Substitutions in a minibinder against 3-oxoacyl-ACP reductase

The target is 3-oxoacyl-ACP reductase from Rhodobacterales, possibly just one domain of it: MQRVLVTAGASGIGYALAEAFYAEGYKVWIIDVSENDLKKCPKNWEQTKLDVSDENAMGDLFSTINNKWGGLDVLCANAGTAGATELIEDQDL

The starting minibinder is: SSSLSRFKLNYNGRTYYLVIDREEGVARLYSEDDDDPFPVRAFFKPEEMSEEELEEKIEELLKFFPPEQQRYIRELAKEFNVRYIIAIQ

Modelled complex:
């Protein structure tokens, strides 16, 4: 079974990606800073309220993923701020 | 071929497809109606790379992320030896 972590996964394009992976039989873990958006997500997804810039919280997350899932196969990383998930315009540089 | 992976997304009332080409190491996001790809950065197959080669690929990917987001990507890639990193700008 494939295991995916989706950053900023509670809304916008991140949510759409998480949903698409889940539909293909993936175990889905999302992280997001917005508790309100997380509450609206499917309960059978793993959810962590987390700011990716918080080094200690990320370390705790890595330990939790390893304990619960034994690892990770895919990282789906959203590069944007809140506005960037709504402005998908950049090309390869 | 088996080197392509396709994921159907619904976003903003439209259908998109994320297409991952493992052989070329690229990912593209297409609209169902317009076939107009969004910029999605390629991922790579770390299990087939030397440690030095993997570091170079990760650093190229990280140029498109804010500095405060770069550390977790490096750590996840190293900690879990993930097969794919998909980056959306």
């Amino acid at each position: 079974m494939q295991r995916v972590l989706v950053t900023a996964g509670a809304s916008g394009i991140g949510y759409a990606l998480a949903e698409a992976f889940y539909a293909e039989g993936y175990k889905v873990w999302i992280i997001d800073v917005s508790e309100n958006d997380l509450k609206k997500c499917p309960k059978n997804w793993e959810q962590t309220k987390l700011d990716v810039s918080d080094e200690n919280a990320m370390g705790d997350l890595f330990s939790t993923i390893n304990n619960k899932w034994g690892g990770l196969d895919v990282l789906c990383a959203n590069a944007g701020t809140a506005g960037a998930t709504e402005l998908i315009e950049d090309q390869d540089l | 071929s088996s080197s392509l992976s396709r994921f159907k997304l619904n976003y903003n009332g439209r259908t998109y497809y994320l297409v991952i080409d493992r052989e070329e190491g690229v990912a593209r996001l297409y609209s169902e109606d317009d076939d107009d790809p969004f910029p999605v950065r390629a991922f790579f197959k770390p299990e087939e790379m030397s440690e030095e080669e993997l570091e170079e690929k990760i650093e190229e990917l990280l140029k498109f992320f804010p500095p405060e987001q770069q550390r977790y990507i490096r750590e996840l890639a190293k900690e879990f030896n993930v097969r794919y990193i998909i980056a959306i700008q």

All structures and outcomes here are computed predictions, and none has been tested by experiment.

The binder carrying E75N is predicted to roughly match the starting design, which remains the incumbent, or best design so far. In the binder's second helix, glutamate and asparagine both rest against target F62, so the charge seems dispensable. Binder E79 also gains a hydrogen bond to target N66, without evident benefit.

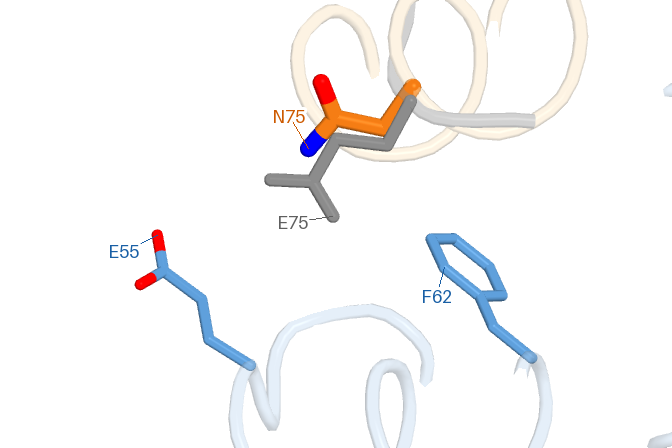
E75N beside target E55 and F62, with the old side chain gray, the new one orange and target residues blue. Dashes in these pictures mark polar contacts in a single prediction; the text goes by what most predictions agree on, which may be fewer bonds.

Grafting L76N and I85A onto the incumbent loosens its predicted grip. Helix residue 76 keeps target F62 but loses target L75, which the shortened side chain at 85, in the fifth strand, now only grazes. The binder also shifts. Both substitutions strip hydrophobic surface from the same patch, so either could be responsible.

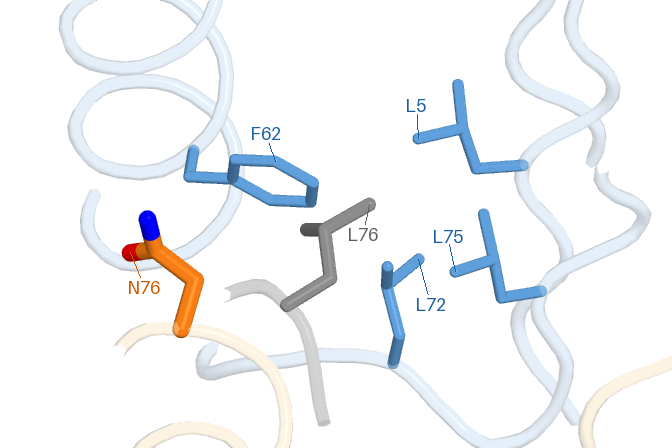
L76N with target L5, F62, L72 and L75.

Think of E68L with L76Q as a large downgrade to predicted binding. In the incumbent's second helix, E68 touches target S53, and L76 meets target F62 and L75. The variant cannot be placed reliably on the target. A polar amide in that greasy patch is a plausible cause, though the pair is not separated.

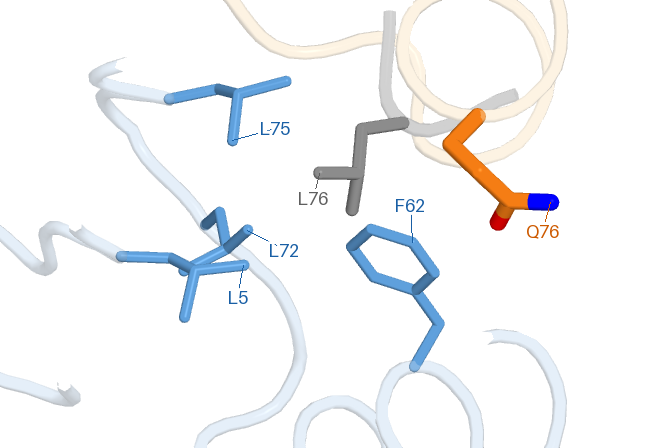
L76Q with target L5, F62, L72 and L75.

The model says N10R leaves the interface about as strong as before. This first-strand position only brushes target A16 with either side chain, which probably explains why extra length and charge matter so little.

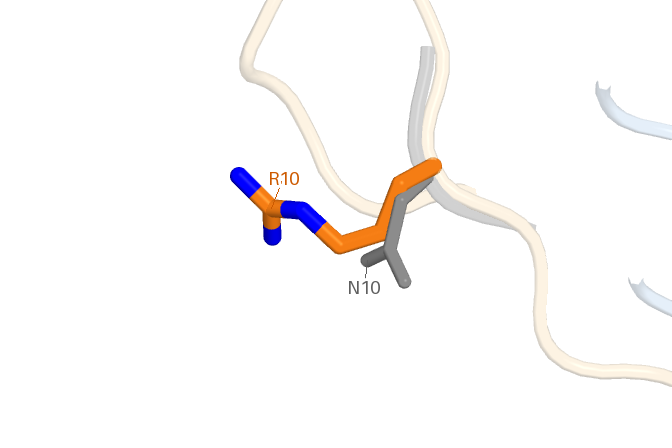
N10R, with no target residue near enough to draw.

The F7L variant is expected to bind about as strongly as the incumbent. In the first strand, phenylalanine lies against target A20, F21, E24 and Y26, and leucine keeps all but Y26. A sizeable hydrophobic group seems sufficient here, even without a ring.

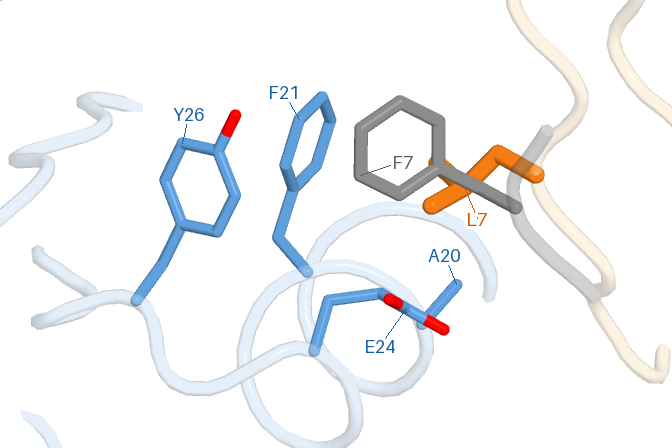
F7L with target A20, F21, E24 and Y26.

With Y11F and L18M, the binder is predicted to hold about as tightly. The first-strand ring at 11 covers target G12 and I13 with or without its hydroxyl. In the second strand, methionine settles against target L17 and F21, which leucine scarcely reaches, but the closer fit brings no clear gain.

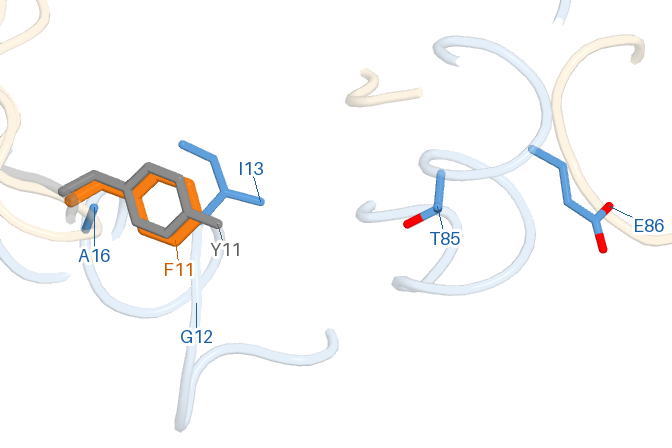
Y11F with target G12, I13, A16, T85 and E86.

The binder carrying L9Q and E68R falls far short of the incumbent in predicted binding. Before the change, first-strand L9 sits on A16, L17 and A20 of a target helix, and E68 touches target S53. Afterwards, no dependable binding arrangement emerges. Glutamine probably suits that nonpolar helix face poorly, although the arginine may contribute.

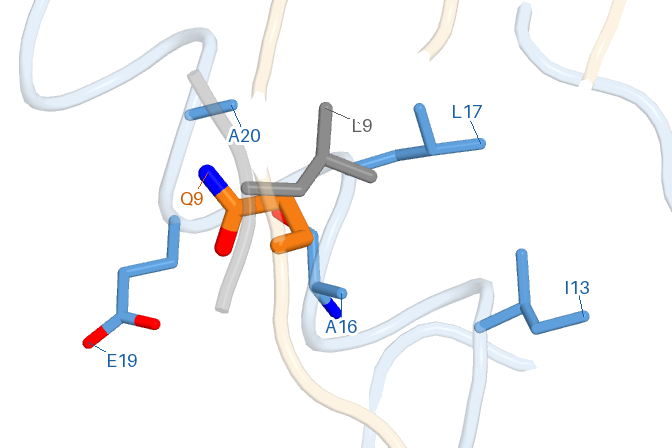
L9Q with target I13, A16, L17, E19 and A20.

Introducing F7G and I85T greatly loosens the modelled grip. The binder's placement becomes uncertain. Glycine removes the side chain that covers target A20, F21, E24 and Y26, and may destabilize the strand, while threonine puts a hydroxyl where isoleucine meets target L75. Either change could be costly.

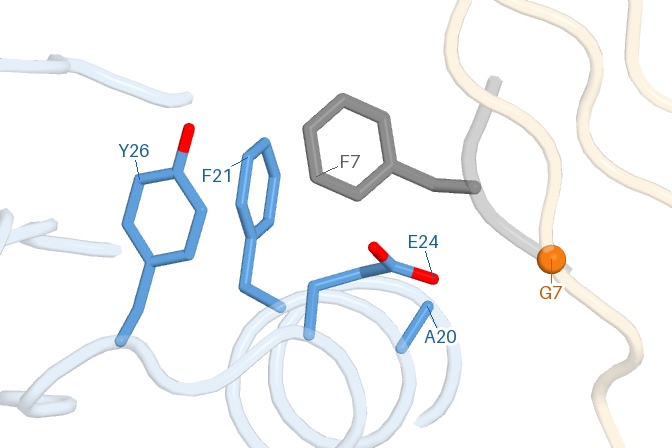
F7G with target A20, F21, E24 and Y26.

Count E75D with V82L as a predicted upgrade, making this variant the new incumbent. Aspartate keeps the contact with target F62. In the loop before the fifth strand, valine reaches only target L72, whereas the longer leucine extends across D73, V74 and L75 too. Binder E79 gains a hydrogen bond to target N66, while binder Y84 loses its backbone bond to target D73. Broader packing is an attractive explanation, but V82L is not tested alone.

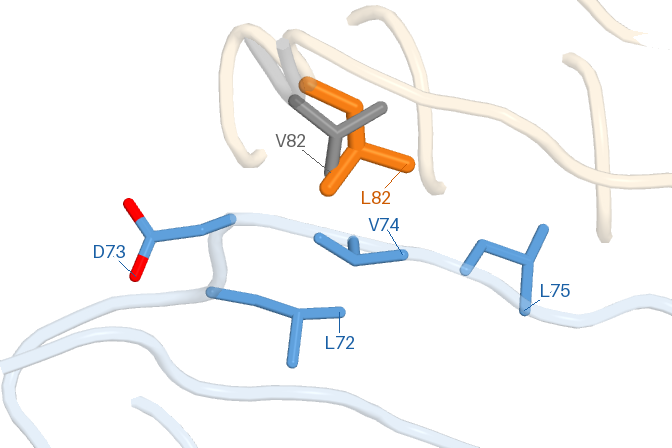
V82L with target L72, D73, V74 and L75.

According to the model, I85W with I86F weakens the interface. Position 85 still touches target L75, and 86 retains both its packing against target F21 and C76 and its backbone hydrogen bonds to target L75 and A77. Binder L9 loses target A20, but the contacts otherwise leave the decline unexplained.

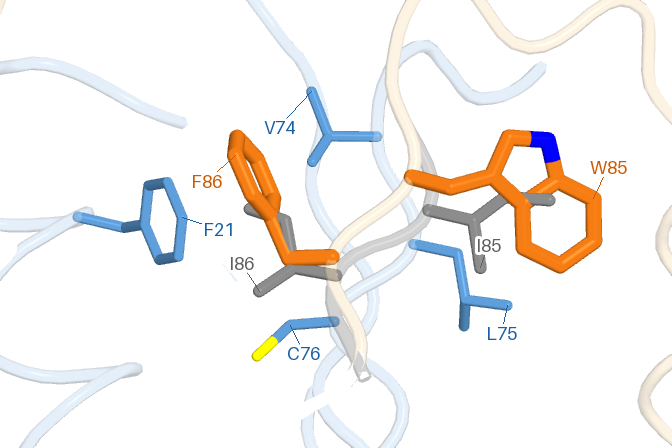
I85W and I86F with target F21, V74, L75 and C76.

The E68S variant seems, in the prediction, to bind about as strongly as the incumbent. By now the glutamate only skims target S53, and serine makes no lasting contact, so there is apparently little to lose.

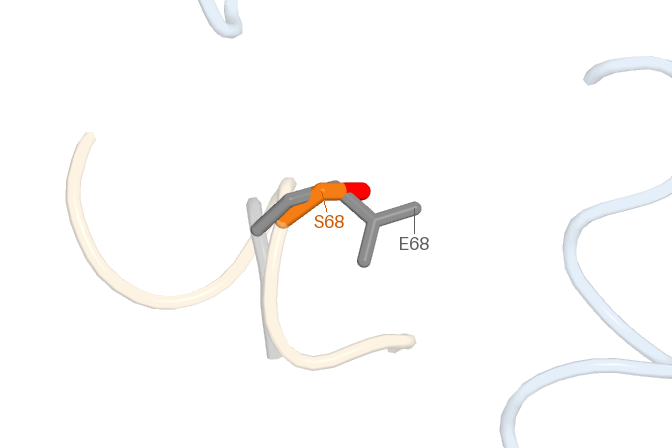
E68S, with no target residue near enough to draw.

With L76E, the binder is expected to bind far less tightly. Leucine nestles among target L5, F62 and L75, while glutamate keeps only F62, and binder neighbors I73, D75 and E79 lose contacts too. This lone substitution shows that position 76 matters, probably because burying a charge among nonpolar groups is expensive. The earlier asparagine and glutamine variants also fit a need for hydrophobicity.

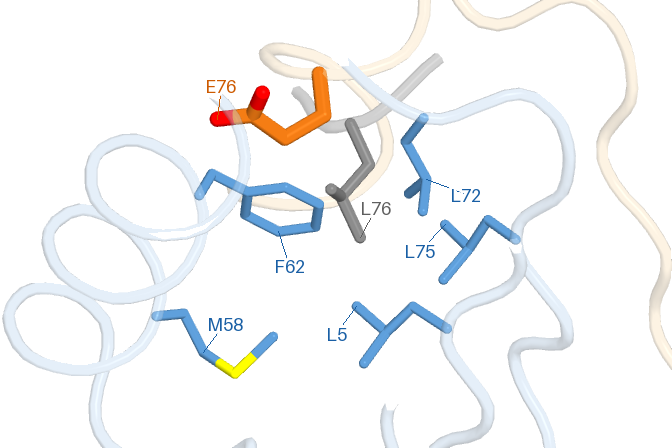
L76E with target L5, M58, F62, L72 and L75.

The binder carrying Y84W about equals the incumbent in computed binding. Either ring at this fifth-strand position leans on target V74, and the backbone bond to target L75 persists. The larger ring finds no new partner.

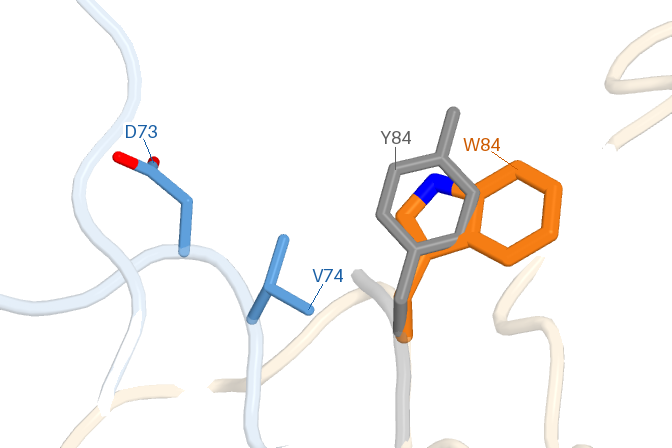
Y84W with target D73 and V74.

Putting L82S into the incumbent loosens its predicted grip. Leucine spans target L72 through L75, whereas the small, polar serine holds no stable contact. Binder Y84 regains its backbone bond to target D73, but this apparently cannot replace the lost packing.

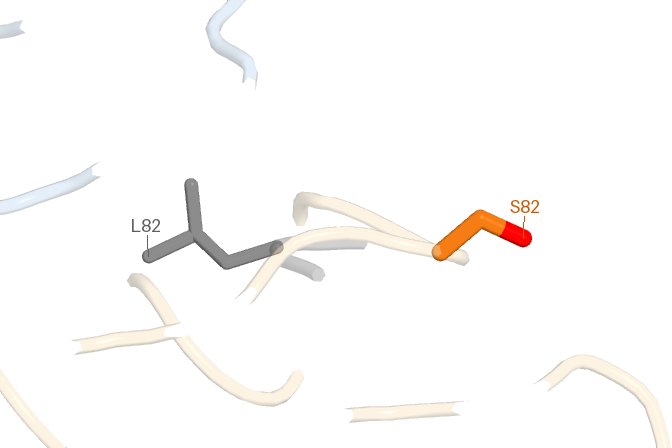
L82S, with the old binder laid onto the new pose and no target residue near enough to draw.

Think of R71E as an upgrade to predicted binding, which is carried forward. Arginine in the second helix forms a salt bridge with target E55, while glutamate has no consistent target partner. Elsewhere, binder R83 gains a hydrogen bond to target Q2 and contact with target D73, and binder Y84 bonds to target Y26. Losing a salt bridge does not itself explain a gain, though these distant adjustments might.

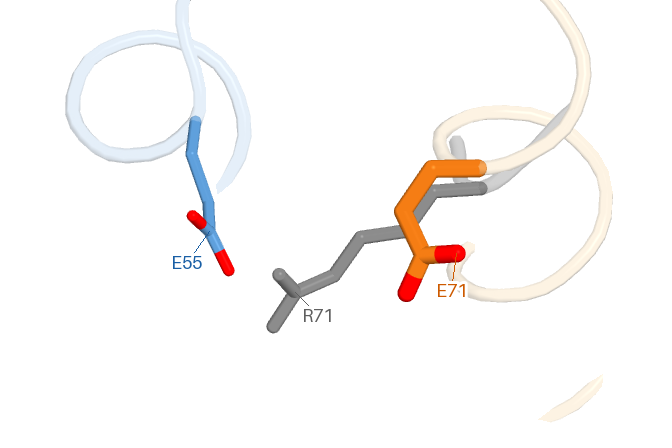
R71E with target E55.

The model says F65M with F80V greatly weakens the interface. Both are loop positions. At 65, methionine keeps target A77 but loses A79. At 80, the ring spreads over target F62, I65, N66, G71 and L72, of which valine reaches just F62 and L72. Reduced coverage at either site could account for the drop.

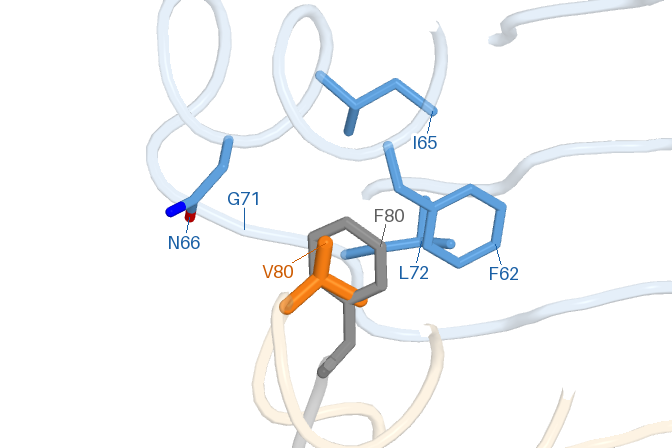
F80V with target F62, I65, N66, G71 and L72.

The variant with F38L and I85R is predicted to bind much less strongly than the incumbent. Loop residue 38 merely trades a glancing contact with target L87 for one with target L93. Arginine at 85 gives up target L75, and the binder docks differently. A charge at this hydrophobic contact is the likelier cause, but is not isolated.

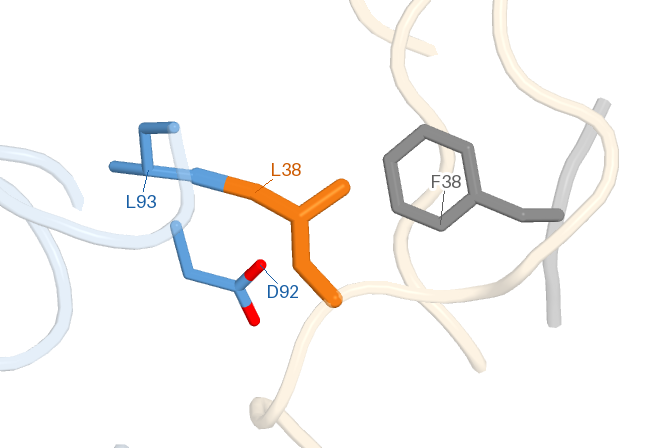
F38L with target D92 and L93, the old binder laid onto the new pose.

With K8V and F80H, the modelled binder holds less tightly. First-strand position 8 hardly reaches target A20 either way. Histidine, however, maintains none of phenylalanine's contacts around target F62 and L72, suggesting that a smaller, more polar ring is a poor substitute.

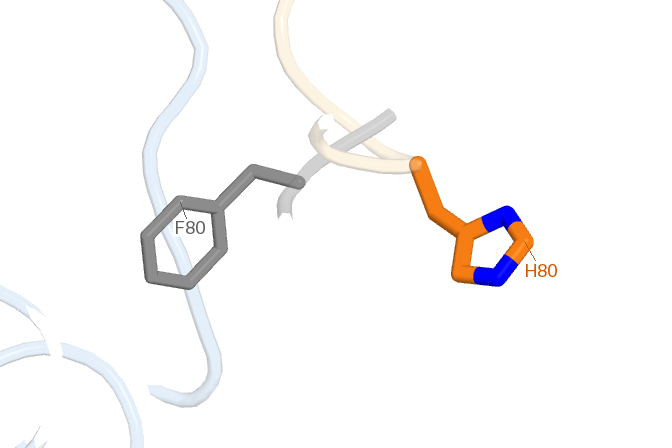
F80H, with the old binder laid onto the new pose and no target residue near enough to draw.

The binder carrying K8R and A87S outperforms the incumbent in predicted binding and replaces it. Position 8 stays marginal to target A20. In the fifth strand, alanine only grazes target A77, whereas serine hydrogen bonds to its backbone. Binder Y72, I73 and I86 gain packing against target A79, A77 and C76, respectively, while binder I88 loses its backbone bonds to target A77 and A79. The new hydroxyl may drive the gain, but neither substitution is tested alone.

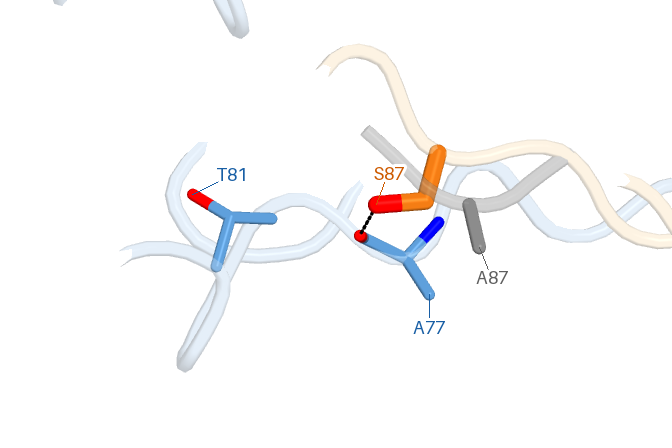
A87S with target A77 and T81.

This variant is the best overall. It carries K8R, R71E, E75D, V82L and A87S, and is predicted to bind far better than the start, with a confidently modelled interface.

Its sequence is: SSSLSRFRLNYNGRTYYLVIDREEGVARLYSEDDDDPFPVRAFFKPEEMSEEELEEKIEELLKFFPPEQQEYIRDLAKEFNLRYIISIQ

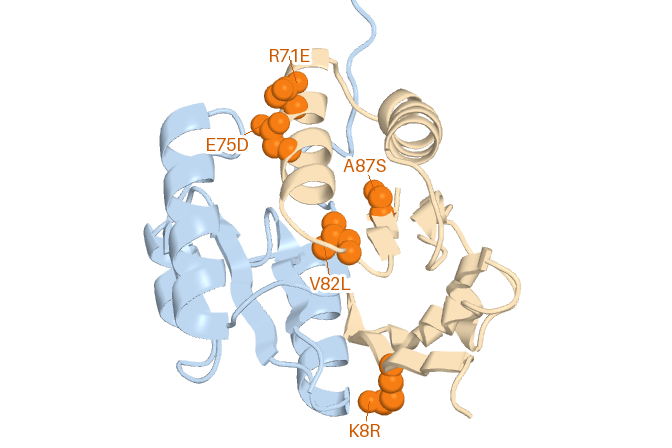
The final complex, with the target pale blue, the binder pale orange and side chains that differ from the start as orange spheres.

For this target, the predictions favor broad hydrophobic packing around a paired strand. The clearest preferences are leucine at binder 76, against target L5, M58, F62 and L75, and leucine at binder 82, along target L72 to V74. Paired substitutions suggest, less firmly, keeping binder L9, F65, F80, I85 and I86. Binder position 7 accepts phenylalanine or leucine, while 11 and 84 tolerate the aromatic swaps tried. Binder Y72 and I88 also sit against the target, but are never varied.

The favored design pairs the backbone of binder R83, Y84 and I86 with target D73, L75 and A77, and adds a serine hydrogen bond from binder 87. Binder positions 10, 68 and 75 appear permissive, and glutamate is preferred to arginine at 71 despite the lost salt bridge. The predictions argue against putting polar, charged or much smaller side chains at the main hydrophobic contacts, and against enlarging binder 85 and 86 together into aromatic rings.